The binder covers a mixed surface on a bacterial glutaredoxin domain-containing protein: a largely hydrophobic N-terminal helix, a helix with exposed basic side chains, and neighbouring loops and a strand that lead into an acidic patch.

Target sequence: MMKAIRWILGKIILAVDAITAPTPMARSVEAQQKLDEATAKLKLYQYHACPFCVKVRREIRRLNLNIELIDAKEPAAEKRLMENGGKRQVPCLYIINPDNSTTWLYESDAIIIFLQTLAKESV

Starting antibody Fv: VH: QITLKESGPTLVKPTQTLTLTCTVSGFSLTTNAIHWIRQPPGKALEWLGVIFYNGLTVYNAAFMSRLTITKDNSKNQVVLTMNNMDPVDTATYYCARFQEGEYMEAYWGQGTLVTVSS VL: DIQMTQSPSSLSASVGDRVTITCKASQDIIALLAWYQQKPGKAPKLLIYDAIFLQTGVPDRFSGSGYGTDFTFTISSLQPEDIATYFCQQLELAPKTFGQGTKLEIK

Predicted starting complex, target first:
């Protein structure tokens, strides 16, 4: 069954990801707290075993970021992603901007660049 | 129906600037990235760069000194500009959309051959 | 940059043969690898995404396997219409590099 095959391969992806996980950046407690305040405004809509989502989560770990993960397969989350973000596609970074406007940032590379910039500027 | 189509000159002289336009249909540039890729005759595909939905660009370092990618969301157009063309830049140029997610999709234009010669 | 080393560069096989093509990435790309078929004068056509999944409408004689750096593309029973050049592409890191291609001919 294709769903069972996809599920098994997803477990392999996750197991290899766990074994090969990047080492998180070290920071002072104060620098990390500042960064955690910034990342509290972020939510990553993702699928657990999607390789593009794994790619983003690996960079989140490397940068030592604390970002809420949203399971976009949940019906309510899927609906928010489609209606507010504009398409049912993951990964997508939900951003509450300083002016309280919201941004739905698609594309794993664009998300990673945003997070790298955030981590650099907040230190 | 999702389509991409490259247009522009087919013959360019050395040192001139190439300008190619990718016209998209069936999707929005406000939610999708567009990549540029080229293929010299009989050779491997070369990734040139991407413009993301928000206007951010990433270029292949080998070309970044002479490559610019821009877009006009309202016209559904993405523009590749490559300065200082040389005969080695003769290639078929493609624009493409790669949809991420659990179910990846790839949409390519038909390509346009650009010949650089005197 | 991630280098994609594809082998063989060309291959001659008979109808019904099993064909195997490999790509090796210079660094870990998870499963972010695509396989394309390109016929002369045409744009590449996506056959396999995320290293292992068939694109809609692709015959099941095509398959892919691998994770990390070592990837394999297989045609289980070669057909005459499979004459083409085949490429891998990594999607982990820009530039989104391609293998150099494998020209497949039928004897």
């Amino acid at each position: 069954m294709m769903k069972a095959i996809r599920w098994i391969l997803g477990k392999i992806i996750l197991a290899v990801d766990a074994i090969t996980a990047p080492t998180p950046m070290a920071r002072s407690v104060e620098a990390q707290q500042k960064l955690d305040e910034a990342t509290a405004k972020l939510k990553l809509y993702q699928y657990h075993a999607c390789p593009f989502c794994v790619k983003v989560r690996r960079e989140i770990r490397r940068l030592n970021l604390n970002i809420e993960l949203i399971d976009a397969k949940e019906p309510a989350a899927e609906k928010r992603l489609m209606e507010n973000g504009g398409k049912r596609q993951v990964p997508c970074l939900y951003i509450i901007n300083p002016d309280n406007s919201t941004t739905w940032l698609y594309e794993s590379d664009a998300i990673i660049i945003f997070l790298q910039t955030l981590a650099k500027e907040s230190v | 129906q999702i389509t991409l189509k490259e247009s522009g000159p087919t013959l360019v002289k050395p040192t001139q600037t190439l300008t190619l336009t990718c016209t998209v249909s069936g999707f929005s540039l406000t939610t999708n990235a567009i990549h540029w890729i080229r293929q010299p005759p009989g050779k491997a595909l070369e990734w040139l760069g991407v413009i993301f939905y928000n206007g951010l660009t990433v270029y292949n370092a080998a070309f970044m000194s002479r490559l610019t990618i821009t877009k006009d969301n309202s016209k559904n157009q993405v523009v590749l500009t490559m300065n200082n063309m040389d005969p080695v830049d003769t290639a078929t140029y493609y624009c493409a959309r790669f949809q991420e997610g659990e179910y990846m999709e790839a949409y390519w234009g038909q390509g346009t051959l650009v010949t650089v010669s005197s | 940059d991630i280098q994609m080393t594809q082998s063989p560069s060309s291959l001659s096989a008979s109808v019904g043969d099993r064909v195997t093509i490999t790509c090796k990435a210079s660094q870990d790309i998870i499963a972010l690898l695509a396989w394309y078929q390109q016929k002369p004068g045409k744009a590449p056509k996506l056959l396999i995404y995320d290293a292992i999944f068939l694109q809609t409408g692709v015959p099941d004689r095509f398959s892919g396997s691998g994770y990390g750096t070592d990837f394999t593309f297989t045609i289980s029973s070669l057909q005459p219409e499979d004459i083409a050049t085949y490429f891998c592409q990594q999607l982990e890191l820009a530039p989104k590099t391609f293998g150099q291609g494998t020209k497949l001919e039928i004897k």

Binder residues are marked HC (heavy chain) or LC (light chain) and numbered sequentially along each chain; unmarked residues belong to the target. All structures and binding effects here are model predictions, and experiments might show something different.

## Step 1: HC 103 and LC 92

Is HC p.Tyr103Trp with LC p.Glu92Tyr a gain or a loss for binding?

Prediction: Seemingly neither; the starting design remains the current lead.

HC Tyr103 in CDR-H3 rests against Arg6, which tryptophan only grazes. LC Tyr92 keeps the glutamate's packing and backbone hydrogen bond with Lys55. Elsewhere, new packing on Met2 and Ile13 may offset lost hydrogen bonds.

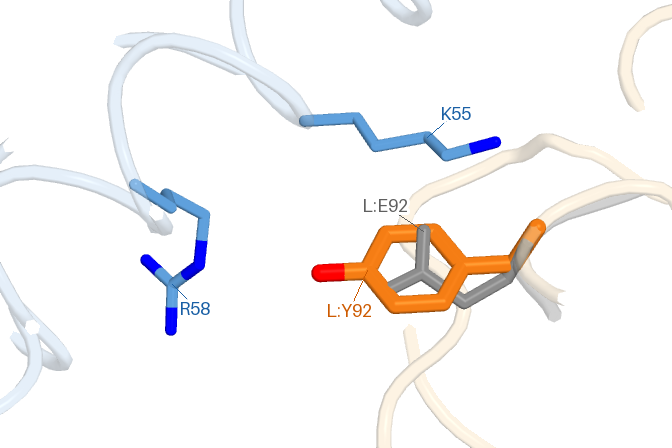
LC p.Glu92Tyr beside Lys55 and Arg58, with the old side chain gray, the new one orange and target residues blue. Only one of the repeated predictions is pictured each time, with dashes for its possible hydrogen bonds; only those that persist from model to model count as bonds in the text.

## Step 2: HC 103

Does HC p.Tyr103Trp alone improve affinity?

Prediction: No, modelled affinity is steady, and the mutation is set aside.

The larger ring gives up the Arg6 packing and finds no lasting partner, suggesting that this contact contributes little.

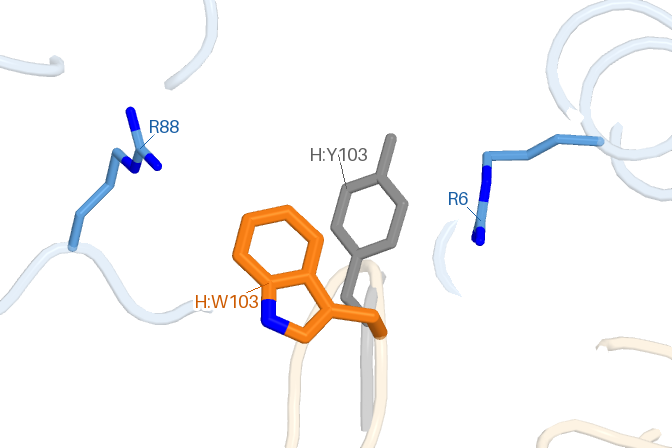
HC p.Tyr103Trp with Arg6 and Arg88.

## Step 3: LC 93 and 94

Do LC p.Leu93Gly and LC p.Ala94Leu tighten or loosen the complex?

Prediction: They tighten the modelled complex, and this variant becomes the current lead.

Neither original CDR-L3 residue makes steady contact. Now LC Leu94 lies against Asp109, LC Gly93 brushes Lys55 and Asp109, and the HC Ala33 backbone hydrogen-bonds to Glu107. Leucine's longer reach and glycine's flexibility may both help, but their effects are not separated.

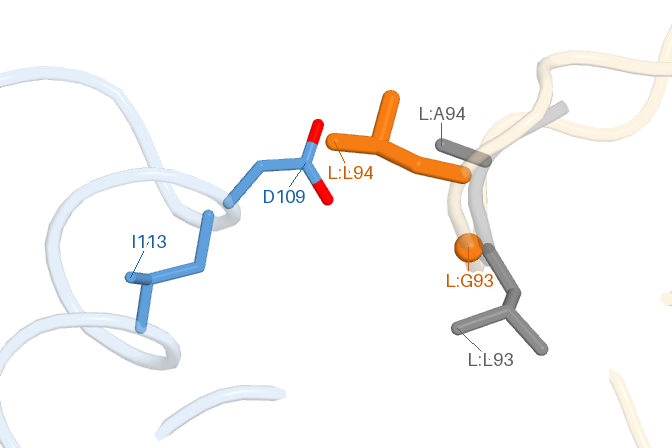
LC p.Leu93Gly and LC p.Ala94Leu with Asp109 and Ile113.

## Step 4: HC 53

Is binding enhanced by HC p.Tyr53Asn?

Prediction: Yes, computed binding is enhanced, and the mutation is carried forward.

In the current lead, this CDR-H2 tyrosine leans on Leu105. Asparagine instead hydrogen-bonds to the backbone of Trp104 and Tyr106 and packs against Tyr106. HC Asn54 takes over Leu105, and HC Thr31 gains Gly86 and Tyr106. A compact amide probably suits the strand's exposed backbone and lets neighbouring residues approach.

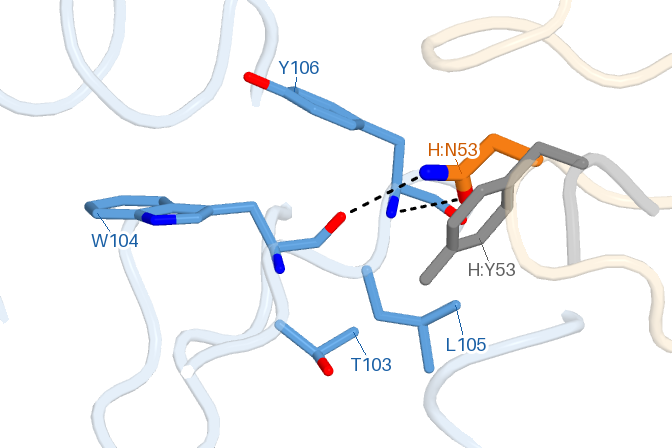
HC p.Tyr53Asn with Trp104, Leu105 and Tyr106.

## Step 5: HC 98

Would you call HC p.Phe98Gly a gain or a loss?

Prediction: Seemingly a wash, so phenylalanine stays.

Either CDR-H3 residue only skims Glu107, so the ring apparently offers the target little. HC Met104 gains contact with Phe52 without a clear benefit.

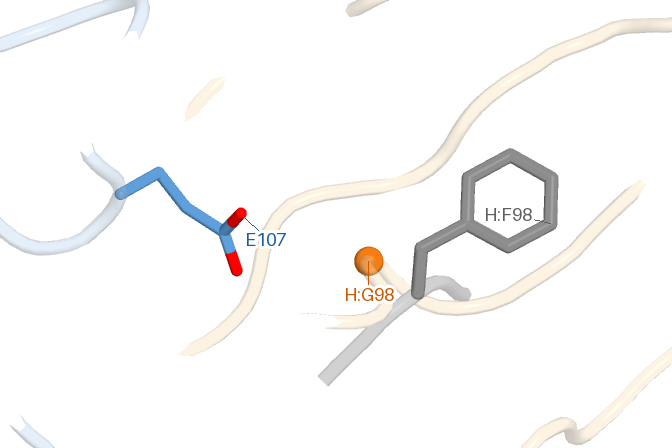
HC p.Phe98Gly with Glu107.

## Step 6: LC 30 and 53

Do LC p.Ile30Tyr and LC p.Phe53Leu improve affinity?

Prediction: Yes, predicted affinity improves, and both join the current lead.

In CDR-L1, LC Ile30 makes only glancing contacts, whereas tyrosine packs against Arg58 and hydrogen-bonds to it. In CDR-L2, LC Leu53 keeps the phenylalanine's contacts with Arg6 and Leu9, while Ile5 passes to LC Ile52. HC Gln99 also meets Gln89. Either mutation, or both, could be responsible.

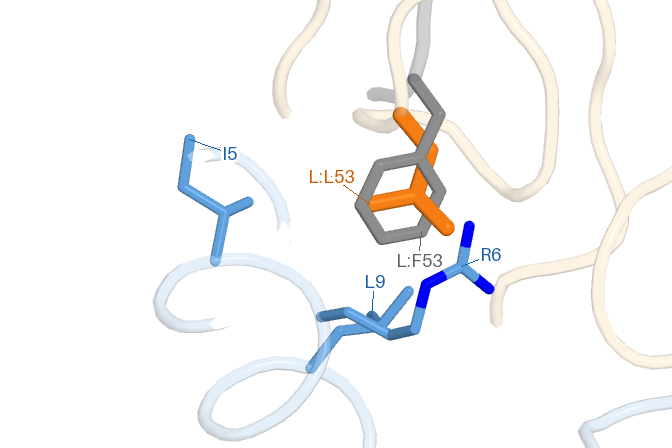
LC p.Phe53Leu with Ile5, Arg6 and Leu9.

## Step 7: HC 31 and 52

Do HC p.Thr31Ala and HC p.Phe52Met tighten or loosen the complex?

Prediction: Neither; the modelled complex is about as tight, and the current lead stands.

HC Ala31 preserves the packing on Gly86, Lys87 and Tyr106 and the backbone hydrogen bond to Lys87. HC Met52 covers Glu107, Asp109 and Ala110 as phenylalanine does, so hydrophobic bulk may suffice there.

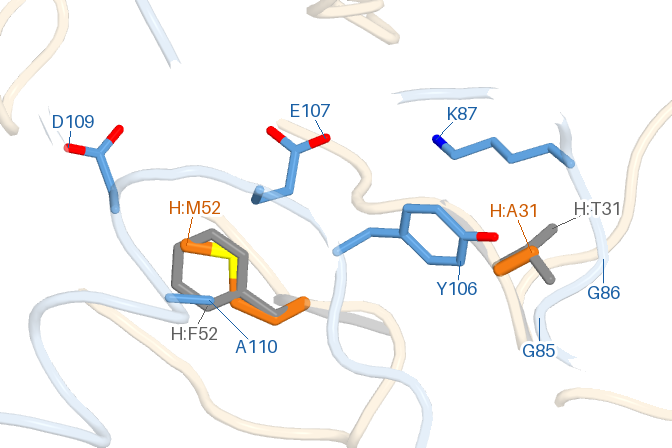
HC p.Thr31Ala and HC p.Phe52Met with Gly86, Lys87, Tyr106, Glu107, Asp109 and Ala110.

## Step 8: HC 32 and LC 50

Is binding enhanced by HC p.Asn32Asp with LC p.Asp50Lys?

Prediction: No, computed binding is essentially unaltered, and neither is kept.

HC Asp32 turns a hydrogen bond with Lys87 into a salt bridge but sits near acidic Glu107. LC Lys50 presses on Leu9 and Pro51, which aspartate only brushes, but approaches basic Arg6. Repulsion may cancel each gain.

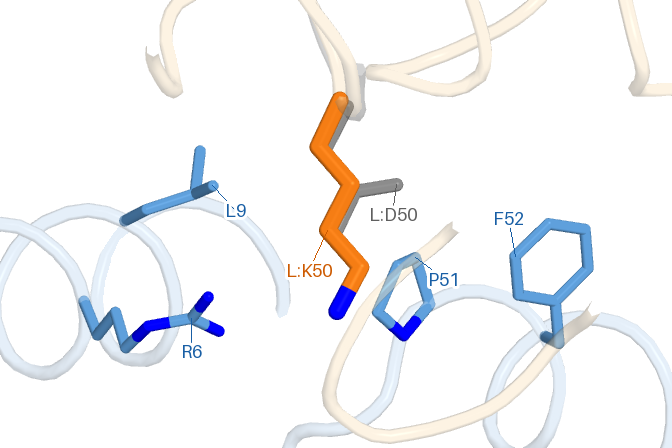
LC p.Asp50Lys with Arg6, Leu9, Pro51 and Phe52.

## Step 9: HC 53 and 97

Is HC p.Asn53Ser with HC p.Arg97Glu a gain or a loss?

Prediction: Seemingly neither, and the current lead is retained.

Serine loses the asparagine's hydrogen bonds to the strand. HC Glu97 exchanges one like-charge neighbour, Lys87, for another, Glu107. The contacts do not explain why losing those bonds costs so little.

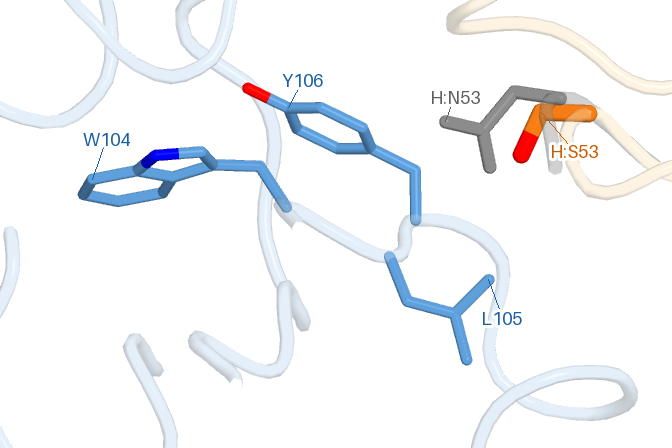
HC p.Asn53Ser with Trp104, Leu105 and Tyr106.

## Step 10: HC 102 and LC 30

Do HC p.Glu102Asp and LC p.Tyr30Arg improve affinity?

Prediction: No, expected affinity holds steady, and both are left behind.

The shorter acid retains the Tyr47 packing and the backbone hydrogen bond to Arg6. LC Arg30 trades the tyrosine's hold on Arg58 for packing on Lys55 and a hydrogen bond to the Pro51 backbone, perhaps balancing its repulsion from Arg58.

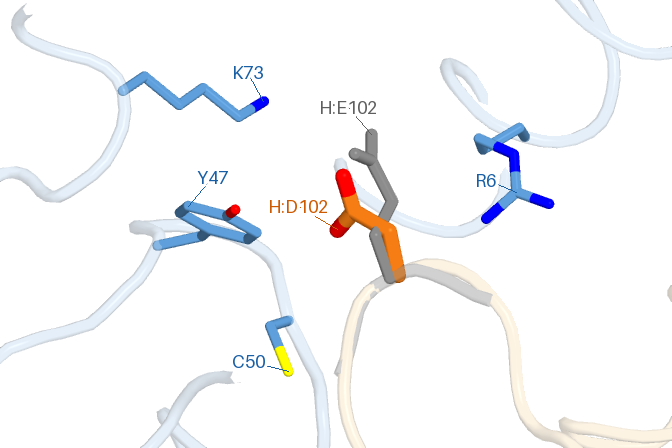
HC p.Glu102Asp with Arg6, Tyr47 and Lys73.

## Step 11: HC 97 and 101

Do HC p.Arg97Asp and HC p.Gly101Phe tighten or loosen the complex?

Prediction: Neither, in the model, so the current lead stays.

HC Asp97 swaps a like-charge pairing with Lys87 for one with Glu107. HC Phe101 loses the glycine's backbone hydrogen bond with Val90 and merely grazes Arg88 and Gln89. That bond appears dispensable in this combination.

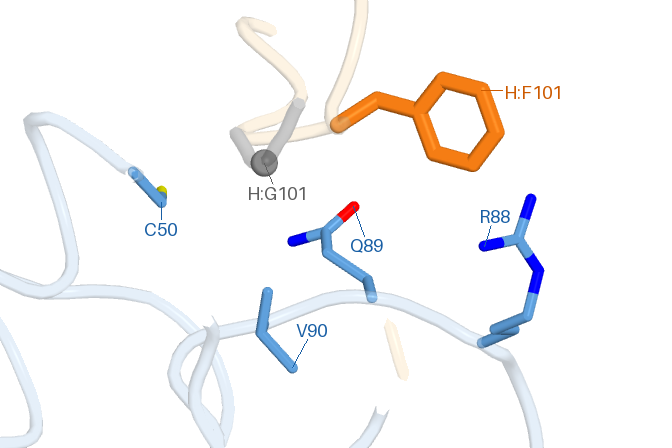
HC p.Gly101Phe with Arg88, Gln89 and Val90.

## Step 12: LC 31 and 91

Is binding enhanced by LC p.Ala31Tyr with LC p.Leu91Tyr?

Prediction: No, modelled binding is diminished, and the pair is dropped.

LC Tyr31 adds Pro51 to the alanine's Ile13 contact, and LC Tyr91 keeps the leucine's contacts with Phe52 and Lys55. However, LC Leu32 loses Pro51, and the hydrogen bonds from LC Tyr30 to Arg58 and HC Gly101 to Val90 disappear. The added bulk may displace neighbours, though neither ring can be singled out.

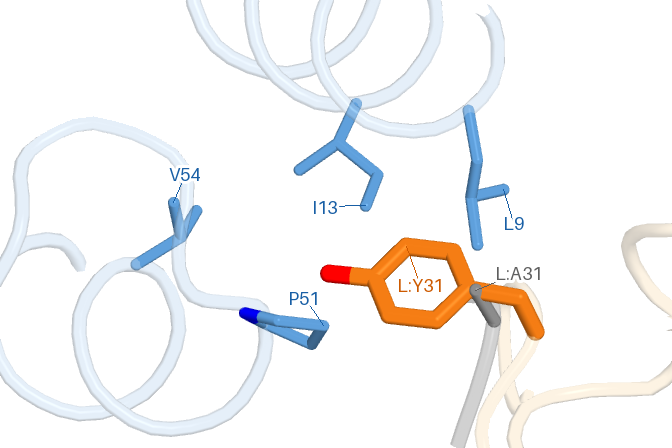
LC p.Ala31Tyr with Leu9, Ile13, Pro51 and Val54.

## Step 13: HC 100

In your view, is HC p.Glu100Lys a gain or a loss?

Prediction: Seemingly a loss in computed binding, so glutamate stays.

Although close to acidic Glu107 and Asp109, this CDR-H3 glutamate packs against Phe52, Glu107 and Ser108 and hydrogen-bonds to both the side chain and backbone of Ser108. Lysine keeps Phe52 and takes over the Val90 backbone bond from HC Gly101, but loses Ser108. Its side chain cannot accept hydrogen bonds, which probably outweighs any relief from repulsion.

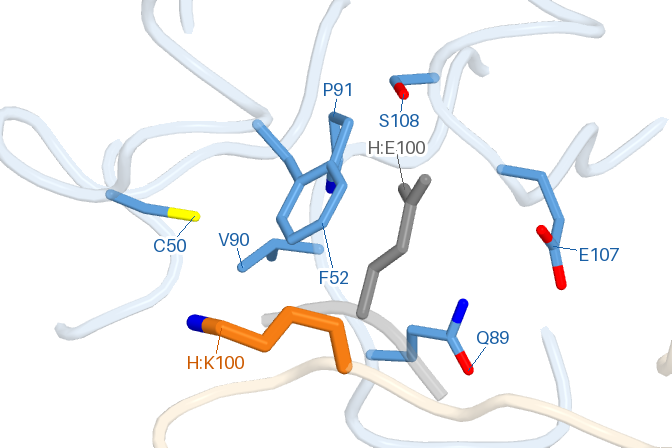
HC p.Glu100Lys with Phe52, Val90, Glu107 and Ser108.

## Step 14: LC 30

Does LC p.Tyr30Asp improve affinity?

Prediction: No, predicted affinity is steady, and tyrosine remains.

Despite its complementary charge, aspartate loses Arg58 and makes no stable contact. The tyrosine's hydrogen bond and packing therefore seem inessential, a reason not to credit them with the gain in step 6.

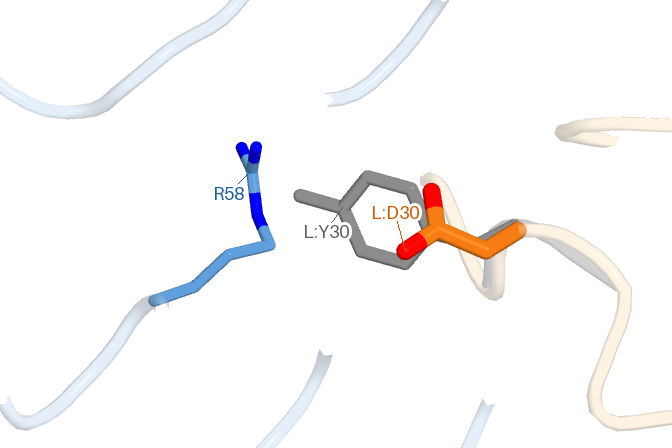
LC p.Tyr30Asp with Arg58.

## Step 15: LC 30 and 32

Do LC p.Tyr30Trp and LC p.Leu32Met tighten or loosen the complex?

Prediction: Neither; modelled binding is much the same, and the current lead holds.

Tryptophan spreads over Ile13, Val16, Asp17 and Arg58 but lacks the tyrosine's hydrogen bond. Methionine covers Pro51, Phe52 and Lys55 just as leucine does. Lost hydrogen bonds to Val90 and Lys55 may also offset the broader packing.

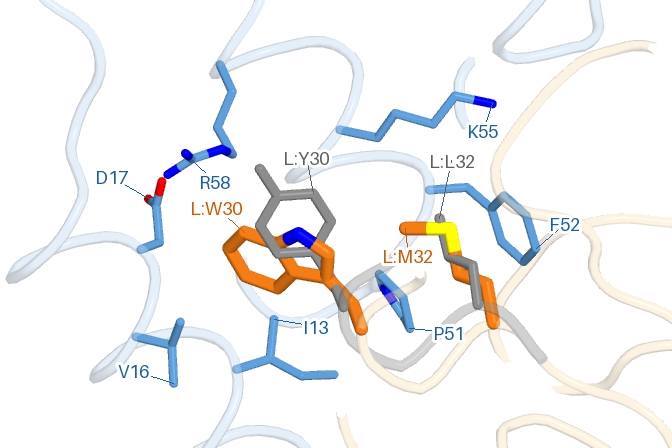
LC p.Tyr30Trp and LC p.Leu32Met with Ile13, Val16, Pro51, Phe52, Lys55 and Arg58.

## Step 16: LC 91 and 93

Is binding enhanced by LC p.Leu91Gln with LC p.Gly93Arg?

Prediction: No, expected binding is essentially unaltered, and neither is adopted.

Glutamine preserves the Phe52 packing and the backbone hydrogen bond to Lys55. Arginine, like glycine, only skims Lys55 and Asp109, suggesting a tolerant position.

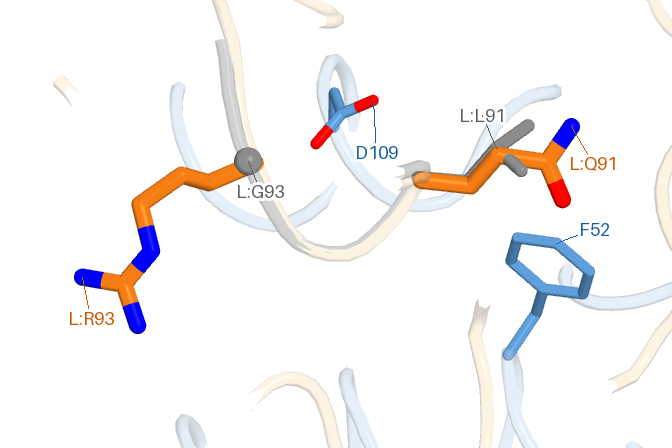
LC p.Leu91Gln and LC p.Gly93Arg with Phe52 and Asp109.

## What the predictions favor

The best design carries HC p.Tyr53Asn with LC p.Ile30Tyr, LC p.Phe53Leu, LC p.Leu93Gly and LC p.Ala94Leu. It is predicted to bind far better than the start, and its interface is modelled with confidence.

Final sequence: VH: QITLKESGPTLVKPTQTLTLTCTVSGFSLTTNAIHWIRQPPGKALEWLGVIFNNGLTVYNAAFMSRLTITKDNSKNQVVLTMNNMDPVDTATYYCARFQEGEYMEAYWGQGTLVTVSS VL: DIQMTQSPSSLSASVGDRVTITCKASQDIYALLAWYQQKPGKAPKLLIYDAILLQTGVPDRFSGSGYGTDFTFTISSLQPEDIATYFCQQLEGLPKTFGQGTKLEIK

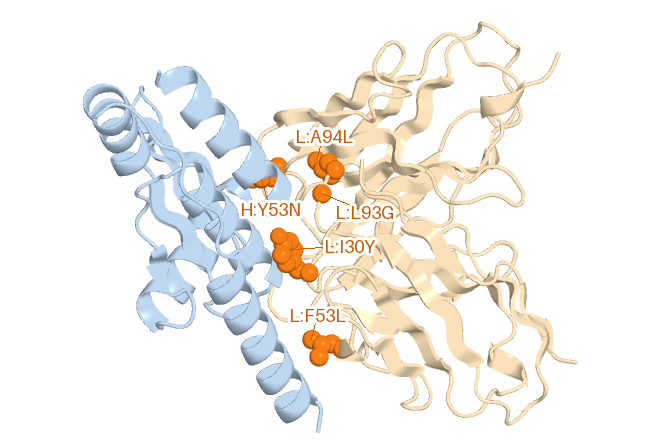
The whole final complex, with the target pale blue, the binder pale orange and side chains that differ from the start as orange spheres.

On the heavy chain, the predictions favor a hydrogen-bond acceptor, HC Glu100, facing Ser108, and a small polar residue such as HC Asn53 beside the Trp104 to Tyr106 strand. HC 52 suits a bulky hydrophobic side chain over Ala110.

On the light chain, they favor medium-sized hydrophobic residues: LC Leu32 on Pro51 and Phe52, LC Ile52 and LC Leu53 along the N-terminal helix, and LC Leu94, introduced with LC Gly93, against Asp109. LC 30 accepts varied chemistry.

They disfavor lysine at HC 100 and paired tyrosines at LC 31 and 91. Choosing residues by charge alone brings no predicted benefit, probably because the target's acidic and basic groups lie so close together.